Scientist: The target is an ASCH domain-containing protein, with this sequence: MLEQVLLSLRNWFVAGKRTGRVRIEGGRLVPPAGLDLKEGQYIRITGSTFNDGLHSWPYNGLTDEEFVGTVWALAVPQAVVDLADEIAAWQAEHAEELDSPYASESFGGYSYTRVGSDGRPLTWRQQFKARLDPWRKL

The starting minibinder is: DILAEMKRRKAEGKPYSLREMTREQLEELIRALGLSEHVAAFEAELAKYPEGELTQEKIAFAFDEFMYDNYPEEIDALYESGLYDVDPNQ

Here is the predicted structure of the unmutated complex.
């Protein structure tokens, strides 16, 4: 969920980046020279065939490769991480409700699912808009 | 047209920001994304501003909010493609 949130915000909270030759060895990123990576932070990889996206640091589940690309050191605020976790919990709750079999006469008897102006259930972006907007970049 | 210009700017390492795009360019972008029938809805959002108060910056924010609220998959794909960029000095 966190990667989807950062993408939606247009804000990766970049603290630093290095573009060039990138190595993954033993499932783990070899830290690029001059990029200070701290335990418990997030990184973003771009330009890889196998490993693009958001990862925790350290992480040993990557696919070994060598490529020309970018490693981004991210300083994601804990409030944003916590918000992403809350959104994920909300999504899981709503996904379960959507998958529930209904008797046909039950459709009008519940009101815990909010709907948008078009009559469809709210997306997580719409549901959390007021809490997401302070972090959003244009 | 507008997508071709945005691709040229990206290839030069100078992708557009939304703040640099005119109202006409943003409407052309909506059409280029296959959303031509929704241009009138965007125009309706802009019409909420009093005449003379609609700056290019406000147009850019209105476009972003319109697409974010109504067509998030389309605008997210455009952002991920690198055809426009976010100004880090905002």
């Amino acid at each position: 969920m966190l990667e989807q949130v950062l993408l939606s915000l247009r804000n990766w909270f970049v603290a630093g980046k290095r573009t060039g030759r990138v190595r993954i060895e033993g499932g783990r990123l070899v830290p690029p020279a001059g990029l200070d990576l701290k335990e418990g932070q997030y990184i973003r990889i771009t330009g890889s065939t196998f490993n693009d996206g958001l990862h925790s640091w350290p992480y040993n589940g990557l696919t070994d490769e060598e490529f020309v690309g970018t490693v981004w050191a991210l300083a994601v605020p804990q409030a944003v991480v916590d918000l992403a976790d809350e959104i994920a919990a909300w999504q899981a709750e709503h996904a379960e409700e959507l998958d529930s079999p209904y008797a046909s006469e039950s459709f009008g008897g519940y009101s815990y699912t909010r709907v948008g102006s078009d009559g469809r259930p709210l997306t997580w972006r719409q549901q959390f808009k007021a809490r997401l907007d302070p972090w959003r970049k244009l | 047209d507008i997508l071709a210009e945005m691709k040229r700017r990206k290839a030069e390492g100078k992708p557009y920001s939304l703040r640099e795009m005119t109202r006409e360019q943003l409407e052309e972008l909506i059409r280029a994304l296959g959303l031509s029938e929704h241009v009138a809805a965007f125009e309706a959002e802009l019409a909420k501003y009093p005449e003379g108060e609609l700056t290019q910056e406000k147009i850019a924010f209105a476009f972003d909010e319109f697409m974010y609220d109504n067509y998030p998959e389309e605008i997210d794909a455009l952002y991920e493609s690198g055809l426009y960029d976010v100004d880090p000095n905002q």

Colleague: None of these binders has been made or assayed, so structures and binding effects alike are predictions.

Scientist: What does p.Asp64Pro do to the starting binder?

Colleague: Computed binding goes down. Asp64, in the binder's fourth helix, forms a salt bridge with target Arg136 and rests against target Leu138. With proline, the binder has no reliable placement. Proline removes the charge and tends to disrupt helices, and either could matter. The starting design remains the incumbent.

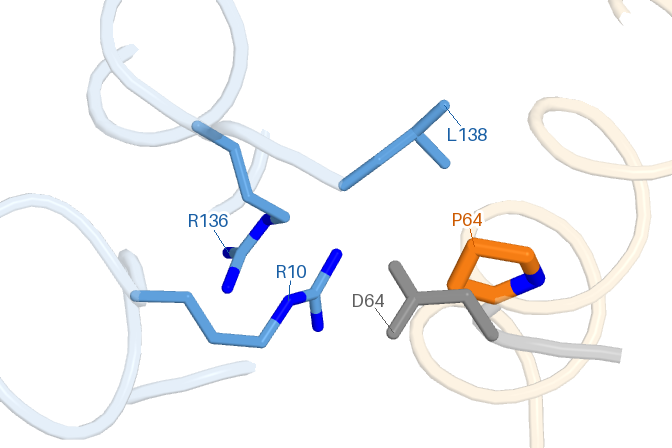
The change p.Asp64Pro, with the old side chain gray, the new one orange, and target Arg10, Arg136 and Leu138 blue. Only one of the repeated predictions is pictured each time, with dashes for its possible hydrogen bonds; the text goes by what most predictions agree on, which may be fewer bonds.

Scientist: And p.Ile75Met, in the fifth helix?

Colleague: That candidate is expected to be a weaker binder and is set aside. Ile75 only grazes target Arg10, yet methionine leaves the docking uncertain. So faint a contact does not explain the loss.

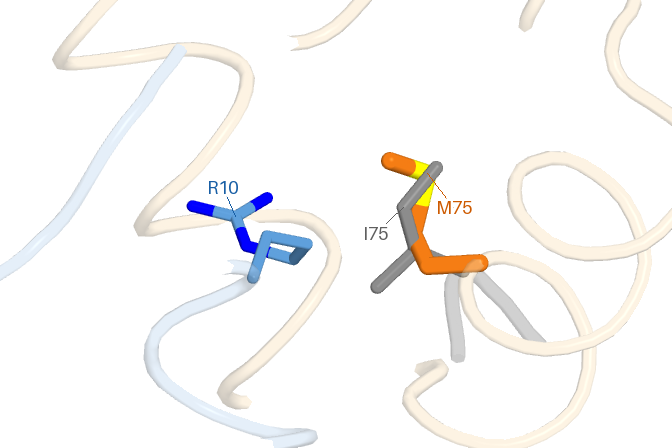
The change p.Ile75Met beside target Arg10.

Scientist: What about p.Leu18Ala?

Colleague: It is predicted to impair binding, so leucine stays. Leu18 reaches from a binder loop to target Leu138, and the alanine candidate finds no dependable fit. A methyl group is probably too short to maintain that hydrophobic contact.

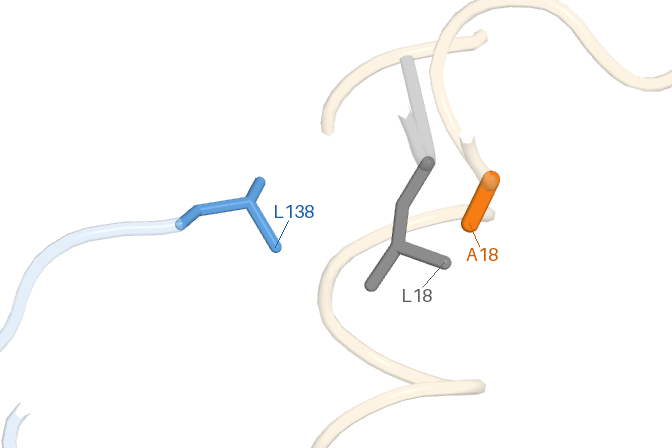
The change p.Leu18Ala, overlaid on the incumbent's pose, near target Leu138.

Scientist: How does p.Tyr68Asp fare?

Colleague: Computed binding is essentially unchanged, and the incumbent keeps tyrosine. Tyr68, in the fourth helix, lies against target Ser8 and Arg125. Aspartate hydrogen-bonds to Ser8 and forms salt bridges with target Arg10, Arg125 and Arg136, while binder Asp64 and Ile75 gain contacts with Arg10. Losing the ring's packing and stripping water from a charge may offset these gains.

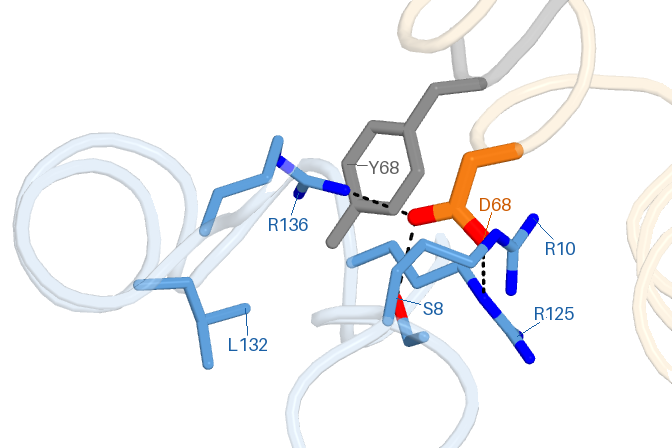
The change p.Tyr68Asp among target Ser8, Arg10, Arg125, Leu132 and Arg136.

Scientist: What happens with p.Phe61Tyr, in the same helix?

Colleague: Computed binding goes up, and this candidate becomes the incumbent. Both rings sit against target Leu138. Tyrosine adds a hydroxyl, but no new hydrogen bond to the target appears, so the contacts leave the gain unexplained.

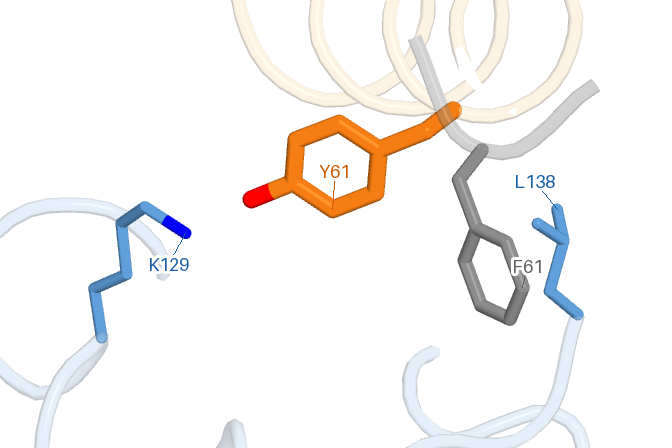
The change p.Phe61Tyr with target Lys129 and Leu138.

Scientist: And p.Ile75Gln/p.Val86Glu together?

Colleague: The pair is predicted to impair binding severely and is dropped. Binder Ile75 skims target Arg10, while Val86, in a binder loop, nestles against target Arg10, Lys137 and Leu138. With both replaced, no convincing complex emerges. Glutamate may suit valine's snug site poorly despite the positive charges nearby, but the two effects cannot be separated.

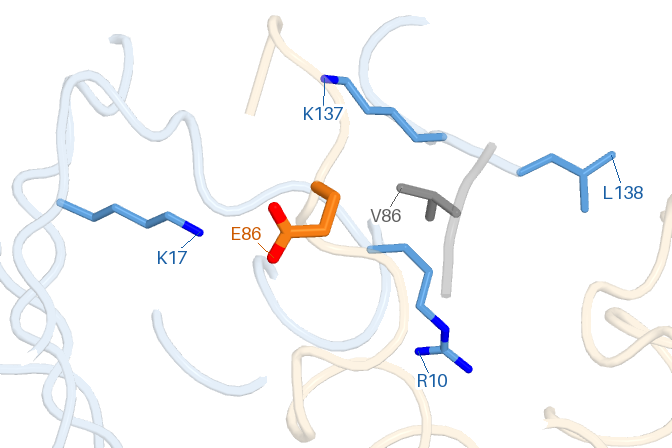
The change p.Val86Glu, overlaid on the incumbent's pose, with target Arg10, Lys17, Lys137 and Leu138.

Scientist: What does p.Arg19Lys do?

Colleague: It is predicted to improve binding and is carried forward alongside Tyr61. This binder loop position keeps its positive charge and its contact with target Leu138, while binder Gln90 loses its packing against that leucine. Nothing in those contacts accounts for the improvement.

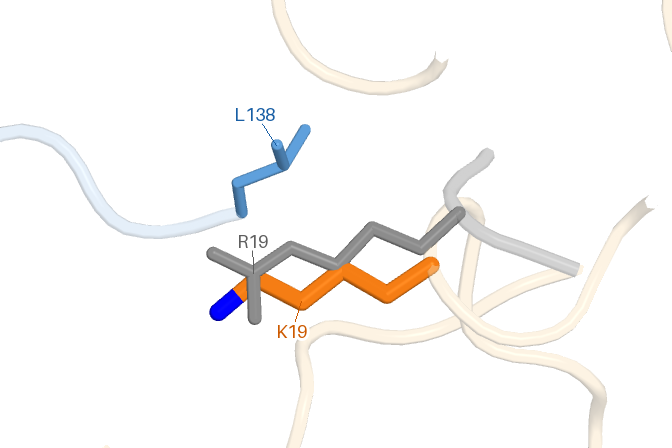
The change p.Arg19Lys beside target Leu138.

Scientist: How about p.Lys19Glu/p.Gln90Met?

Colleague: Computed binding goes down sharply, so the incumbent stands. Binder Lys19 touches target Leu138, and Gln90, at the binder's tail, meets target Lys137 and hydrogen-bonds to the Leu138 backbone. The candidate cannot be placed with confidence. The charge reversal, the loss of glutamine's amide, or both could be responsible.

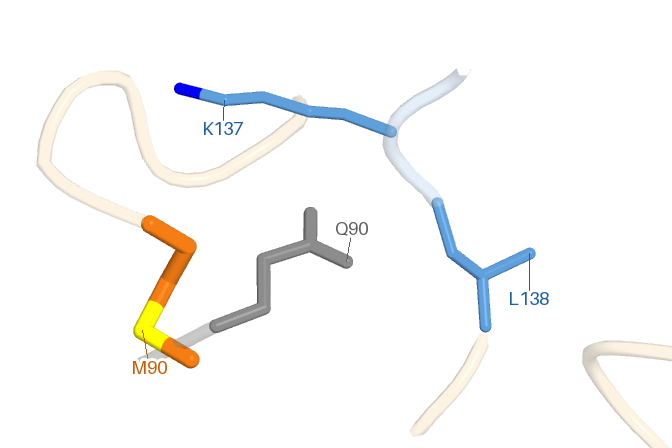
The change p.Gln90Met near target Lys137 and Leu138.

Scientist: What follows from p.Asp76Asn?

Colleague: This is expected to be a much weaker binder and is not kept. Asp76, in the fifth helix, contacts target Leu7 and forms salt bridges with target Arg10 and Arg125. Asparagine leaves the binding arrangement unresolved. It is similar in size but neutral, which suggests that the charge matters.

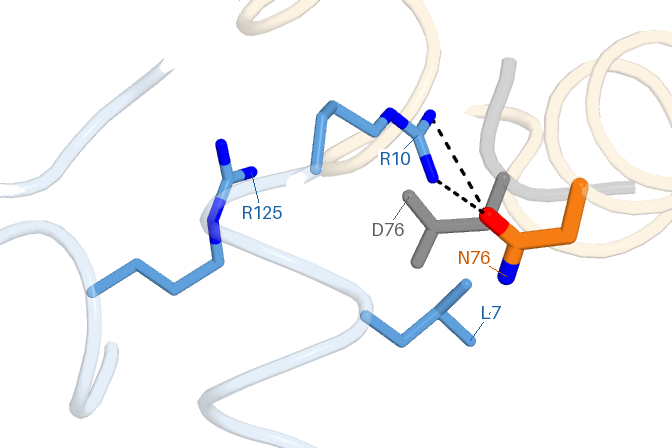
The change p.Asp76Asn with target Leu7, Arg10 and Arg125.

Scientist: And p.Asp64Ala?

Colleague: Computed binding goes down steeply, and aspartate stays. No trustworthy docking remains once the binder gives up the side chain that meets target Arg136 and Leu138. Alanine suits helices, so a missing salt bridge explains this and the proline result better than helix disruption alone.

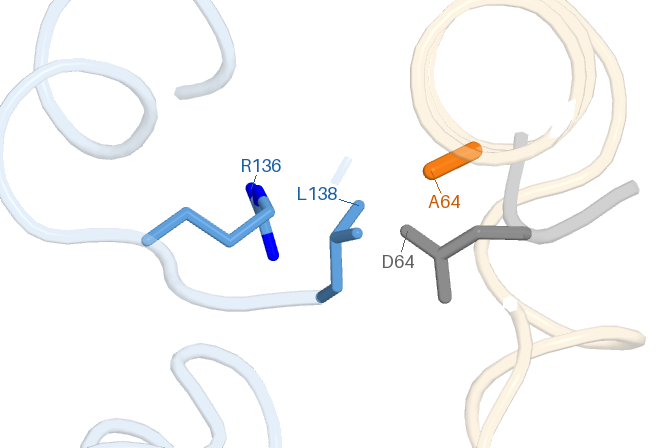
The change p.Asp64Ala beside target Arg136 and Leu138.

Scientist: What about p.Tyr61Ile/p.Asn70Gln, both in the fourth helix?

Colleague: Together they are predicted to impair binding greatly, and neither is retained. Binder Tyr61 leans on target Leu138, whereas Asn70 has no consistent target partner. The candidate's placement is uncertain. Losing the aromatic ring is a plausible cause, though the change at 70 may contribute.

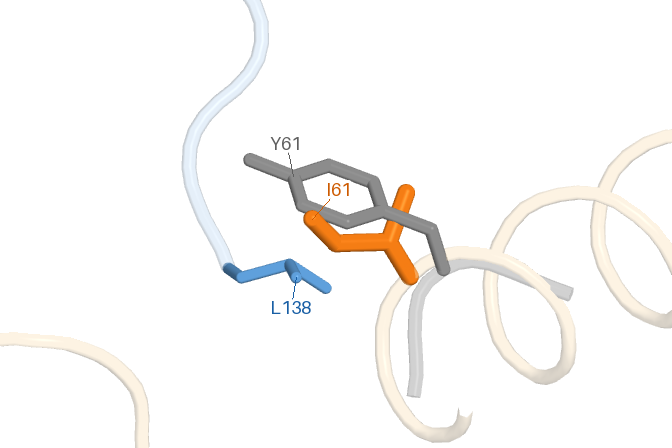
The change p.Tyr61Ile near target Leu138.

Scientist: How does p.Asp76Lys/p.Val86Glu compare with the incumbent?

Colleague: It is expected to be a far weaker binder and is discarded. It settles into no clear position on the target. Lysine would put a positive charge where aspartate pairs with target Arg10 and Arg125, and glutamate again replaces the valine beside target Leu138. Both repulsion and disturbed packing are possible.

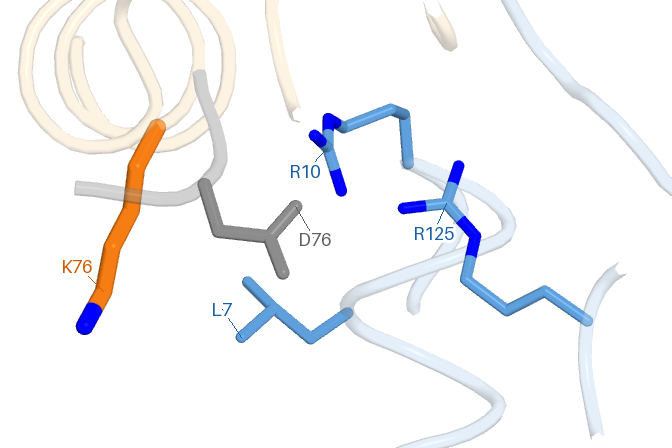
The change p.Asp76Lys among target Leu7, Arg10 and Arg125.

Scientist: And p.Asp64Tyr?

Colleague: Computed binding goes down a long way, leaving the incumbent in place. Tyrosine offers more surface for target Leu138 but cannot form the salt bridge to target Arg136, and the complex is poorly defined. Proline, alanine and tyrosine differ widely in shape, so their shared lack of charge is the likeliest problem.

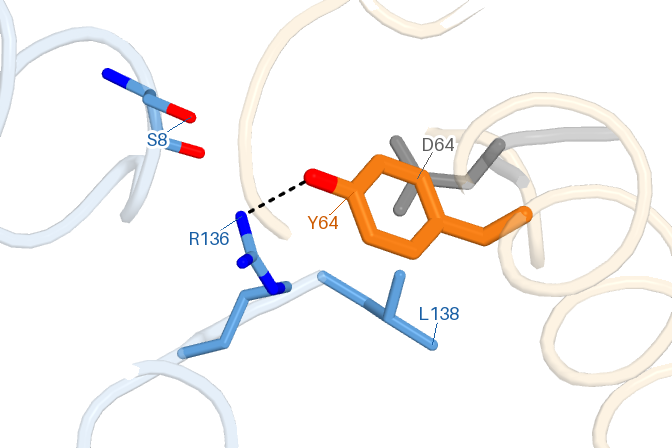
The change p.Asp64Tyr with target Ser8, Arg136 and Leu138.

Scientist: What does p.Asp69Leu do?

Colleague: This candidate is expected to be a stronger binder and takes over as incumbent. Asp69, in the fourth helix, makes no lasting target contact, but leucine lies against target Arg125, Gln126 and Lys129. Binder Glu65 also gains packing against Lys129, while losing a salt bridge to target Arg136. Arginine and lysine have long hydrocarbon stems, which probably give leucine a suitable surface.

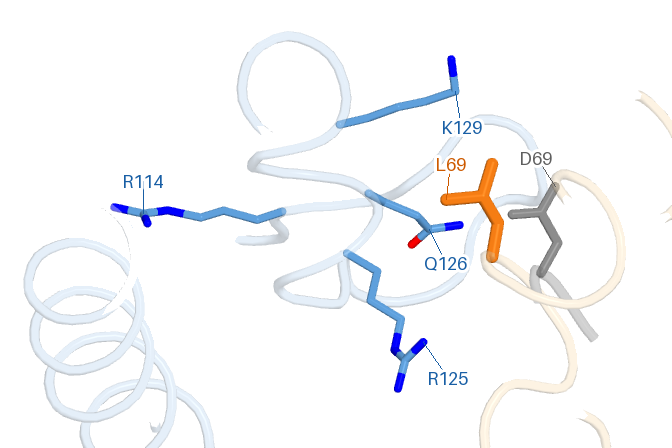
The change p.Asp69Leu with target Arg114, Arg125, Gln126 and Lys129.

Scientist: What comes of p.Asn70Gly/p.Ile75Tyr?

Colleague: Computed binding goes up, and both changes join the incumbent. Gly70 brushes target Arg120, where asparagine has no steady contact. Tyr75 preserves the backbone hydrogen bond to target Arg10 that isoleucine makes in the preceding incumbent, and adds packing against it. Binder Tyr68 gains a hydrogen bond to target Ser8, and binder Gln90 again lies against target Leu138. The ring beside arginine may help, but neither change can be credited alone.

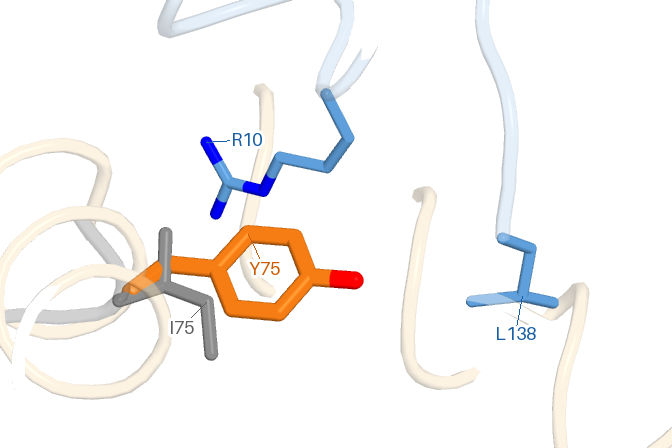
The change p.Ile75Tyr near target Arg10 and Leu138.

Scientist: How about p.Asp76Gln?

Colleague: It is predicted to impair binding heavily, so Asp76 stays. Glutamine still touches target Leu7 but loses the salt bridges to target Arg10 and Arg125. Binder Asp64 picks up Arg10, binder Tyr75 trades its backbone hydrogen bond for another to that arginine, and binder Tyr68 loses its bond to target Ser8. As with asparagine, a neutral amide seems a poor substitute for the charge.

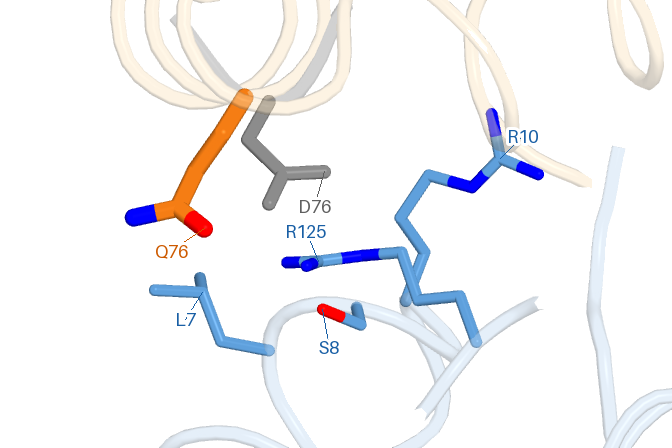
The change p.Asp76Gln among target Leu7, Ser8, Arg10 and Arg125.

Scientist: And p.Tyr61Phe/p.Glu80Ala?

Colleague: Computed binding goes down, and the incumbent holds. Phenylalanine scarcely reaches target Leu138, and alanine, in the fifth helix, gives up glutamate's contact with target Leu7. Binder Tyr68 loses its hydrogen bond to target Ser8, although binder Glu65 regains its bridge to target Arg136 and binder Pro88 adds a backbone hydrogen bond to target Lys137. This agrees with the earlier preference for Tyr61, but alanine's share is unknown.

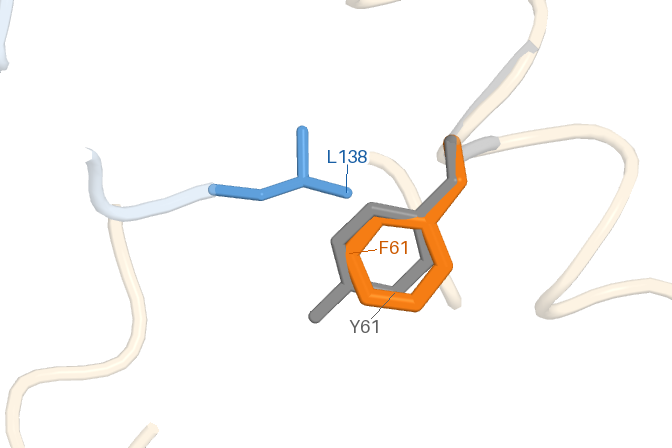
The change p.Tyr61Phe beside target Leu138.

Scientist: What happens with p.Val86Tyr?

Colleague: A much weaker binder is expected, so valine is retained. Tyrosine keeps contact with target Lys137 and Leu138 but loses target Arg10. Leu138 also loses its packing with binder Leu18 and its backbone hydrogen bond with binder Asp87, and binder Tyr68 no longer bonds to target Ser8. The large ring may wedge this region apart.

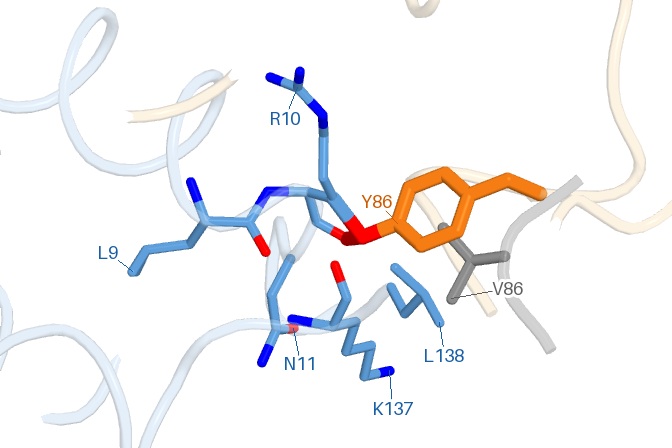
The change p.Val86Tyr with target Leu9, Arg10, Asn11, Lys137 and Leu138.

Scientist: And p.Lys19Val?

Colleague: That is predicted to impair binding and is not adopted. Lysine lies against target Leu138, whereas valine hardly meets it, and the hydrogen bond from binder Tyr68 to target Ser8 disappears. Since arginine also makes the Leu138 contact, reach may matter more here than hydrophobicity.

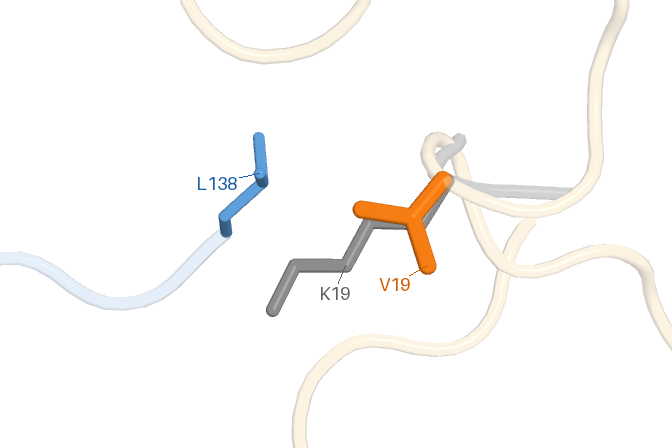
The change p.Lys19Val near target Leu138.

Scientist: Which design comes out best overall?

Colleague: The one carrying p.Arg19Lys/p.Phe61Tyr/p.Asp69Leu/p.Asn70Gly/p.Ile75Tyr, which is expected to be a far stronger binder than the start. Its sequence is: DILAEMKRRKAEGKPYSLKEMTREQLEELIRALGLSEHVAAFEAELAKYPEGELTQEKIAYAFDEFMYLGYPEEYDALYESGLYDVDPNQ

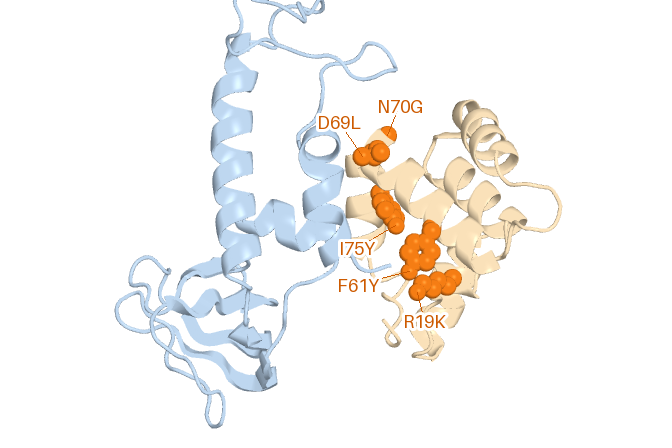
The whole final complex, with the target pale blue, the binder pale orange, and side chains that differ from the start as orange spheres.

Scientist: So what does this target want from a binder?

Colleague: The predictions favor aspartate at binder position 64, facing target Arg136, and at 76, facing target Arg10 and Arg125. They also favor enclosing target Leu138 with the binder's hydrophobic Leu18, long Lys19, aromatic Tyr61 and compact Val86. The target's basic residues offer packing surfaces too, which suit binder Leu69 and possibly Tyr75, whose predicted benefit appears only together with Gly70.

They argue against removing either aspartate's charge, shortening the side chains at 18 or 19 to alanine or valine respectively, or putting a bulky ring at 86. Extra salt bridges need not raise computed binding, as aspartate at 68 shows. The favored binder keeps its two acidic anchors and surrounds them with close packing.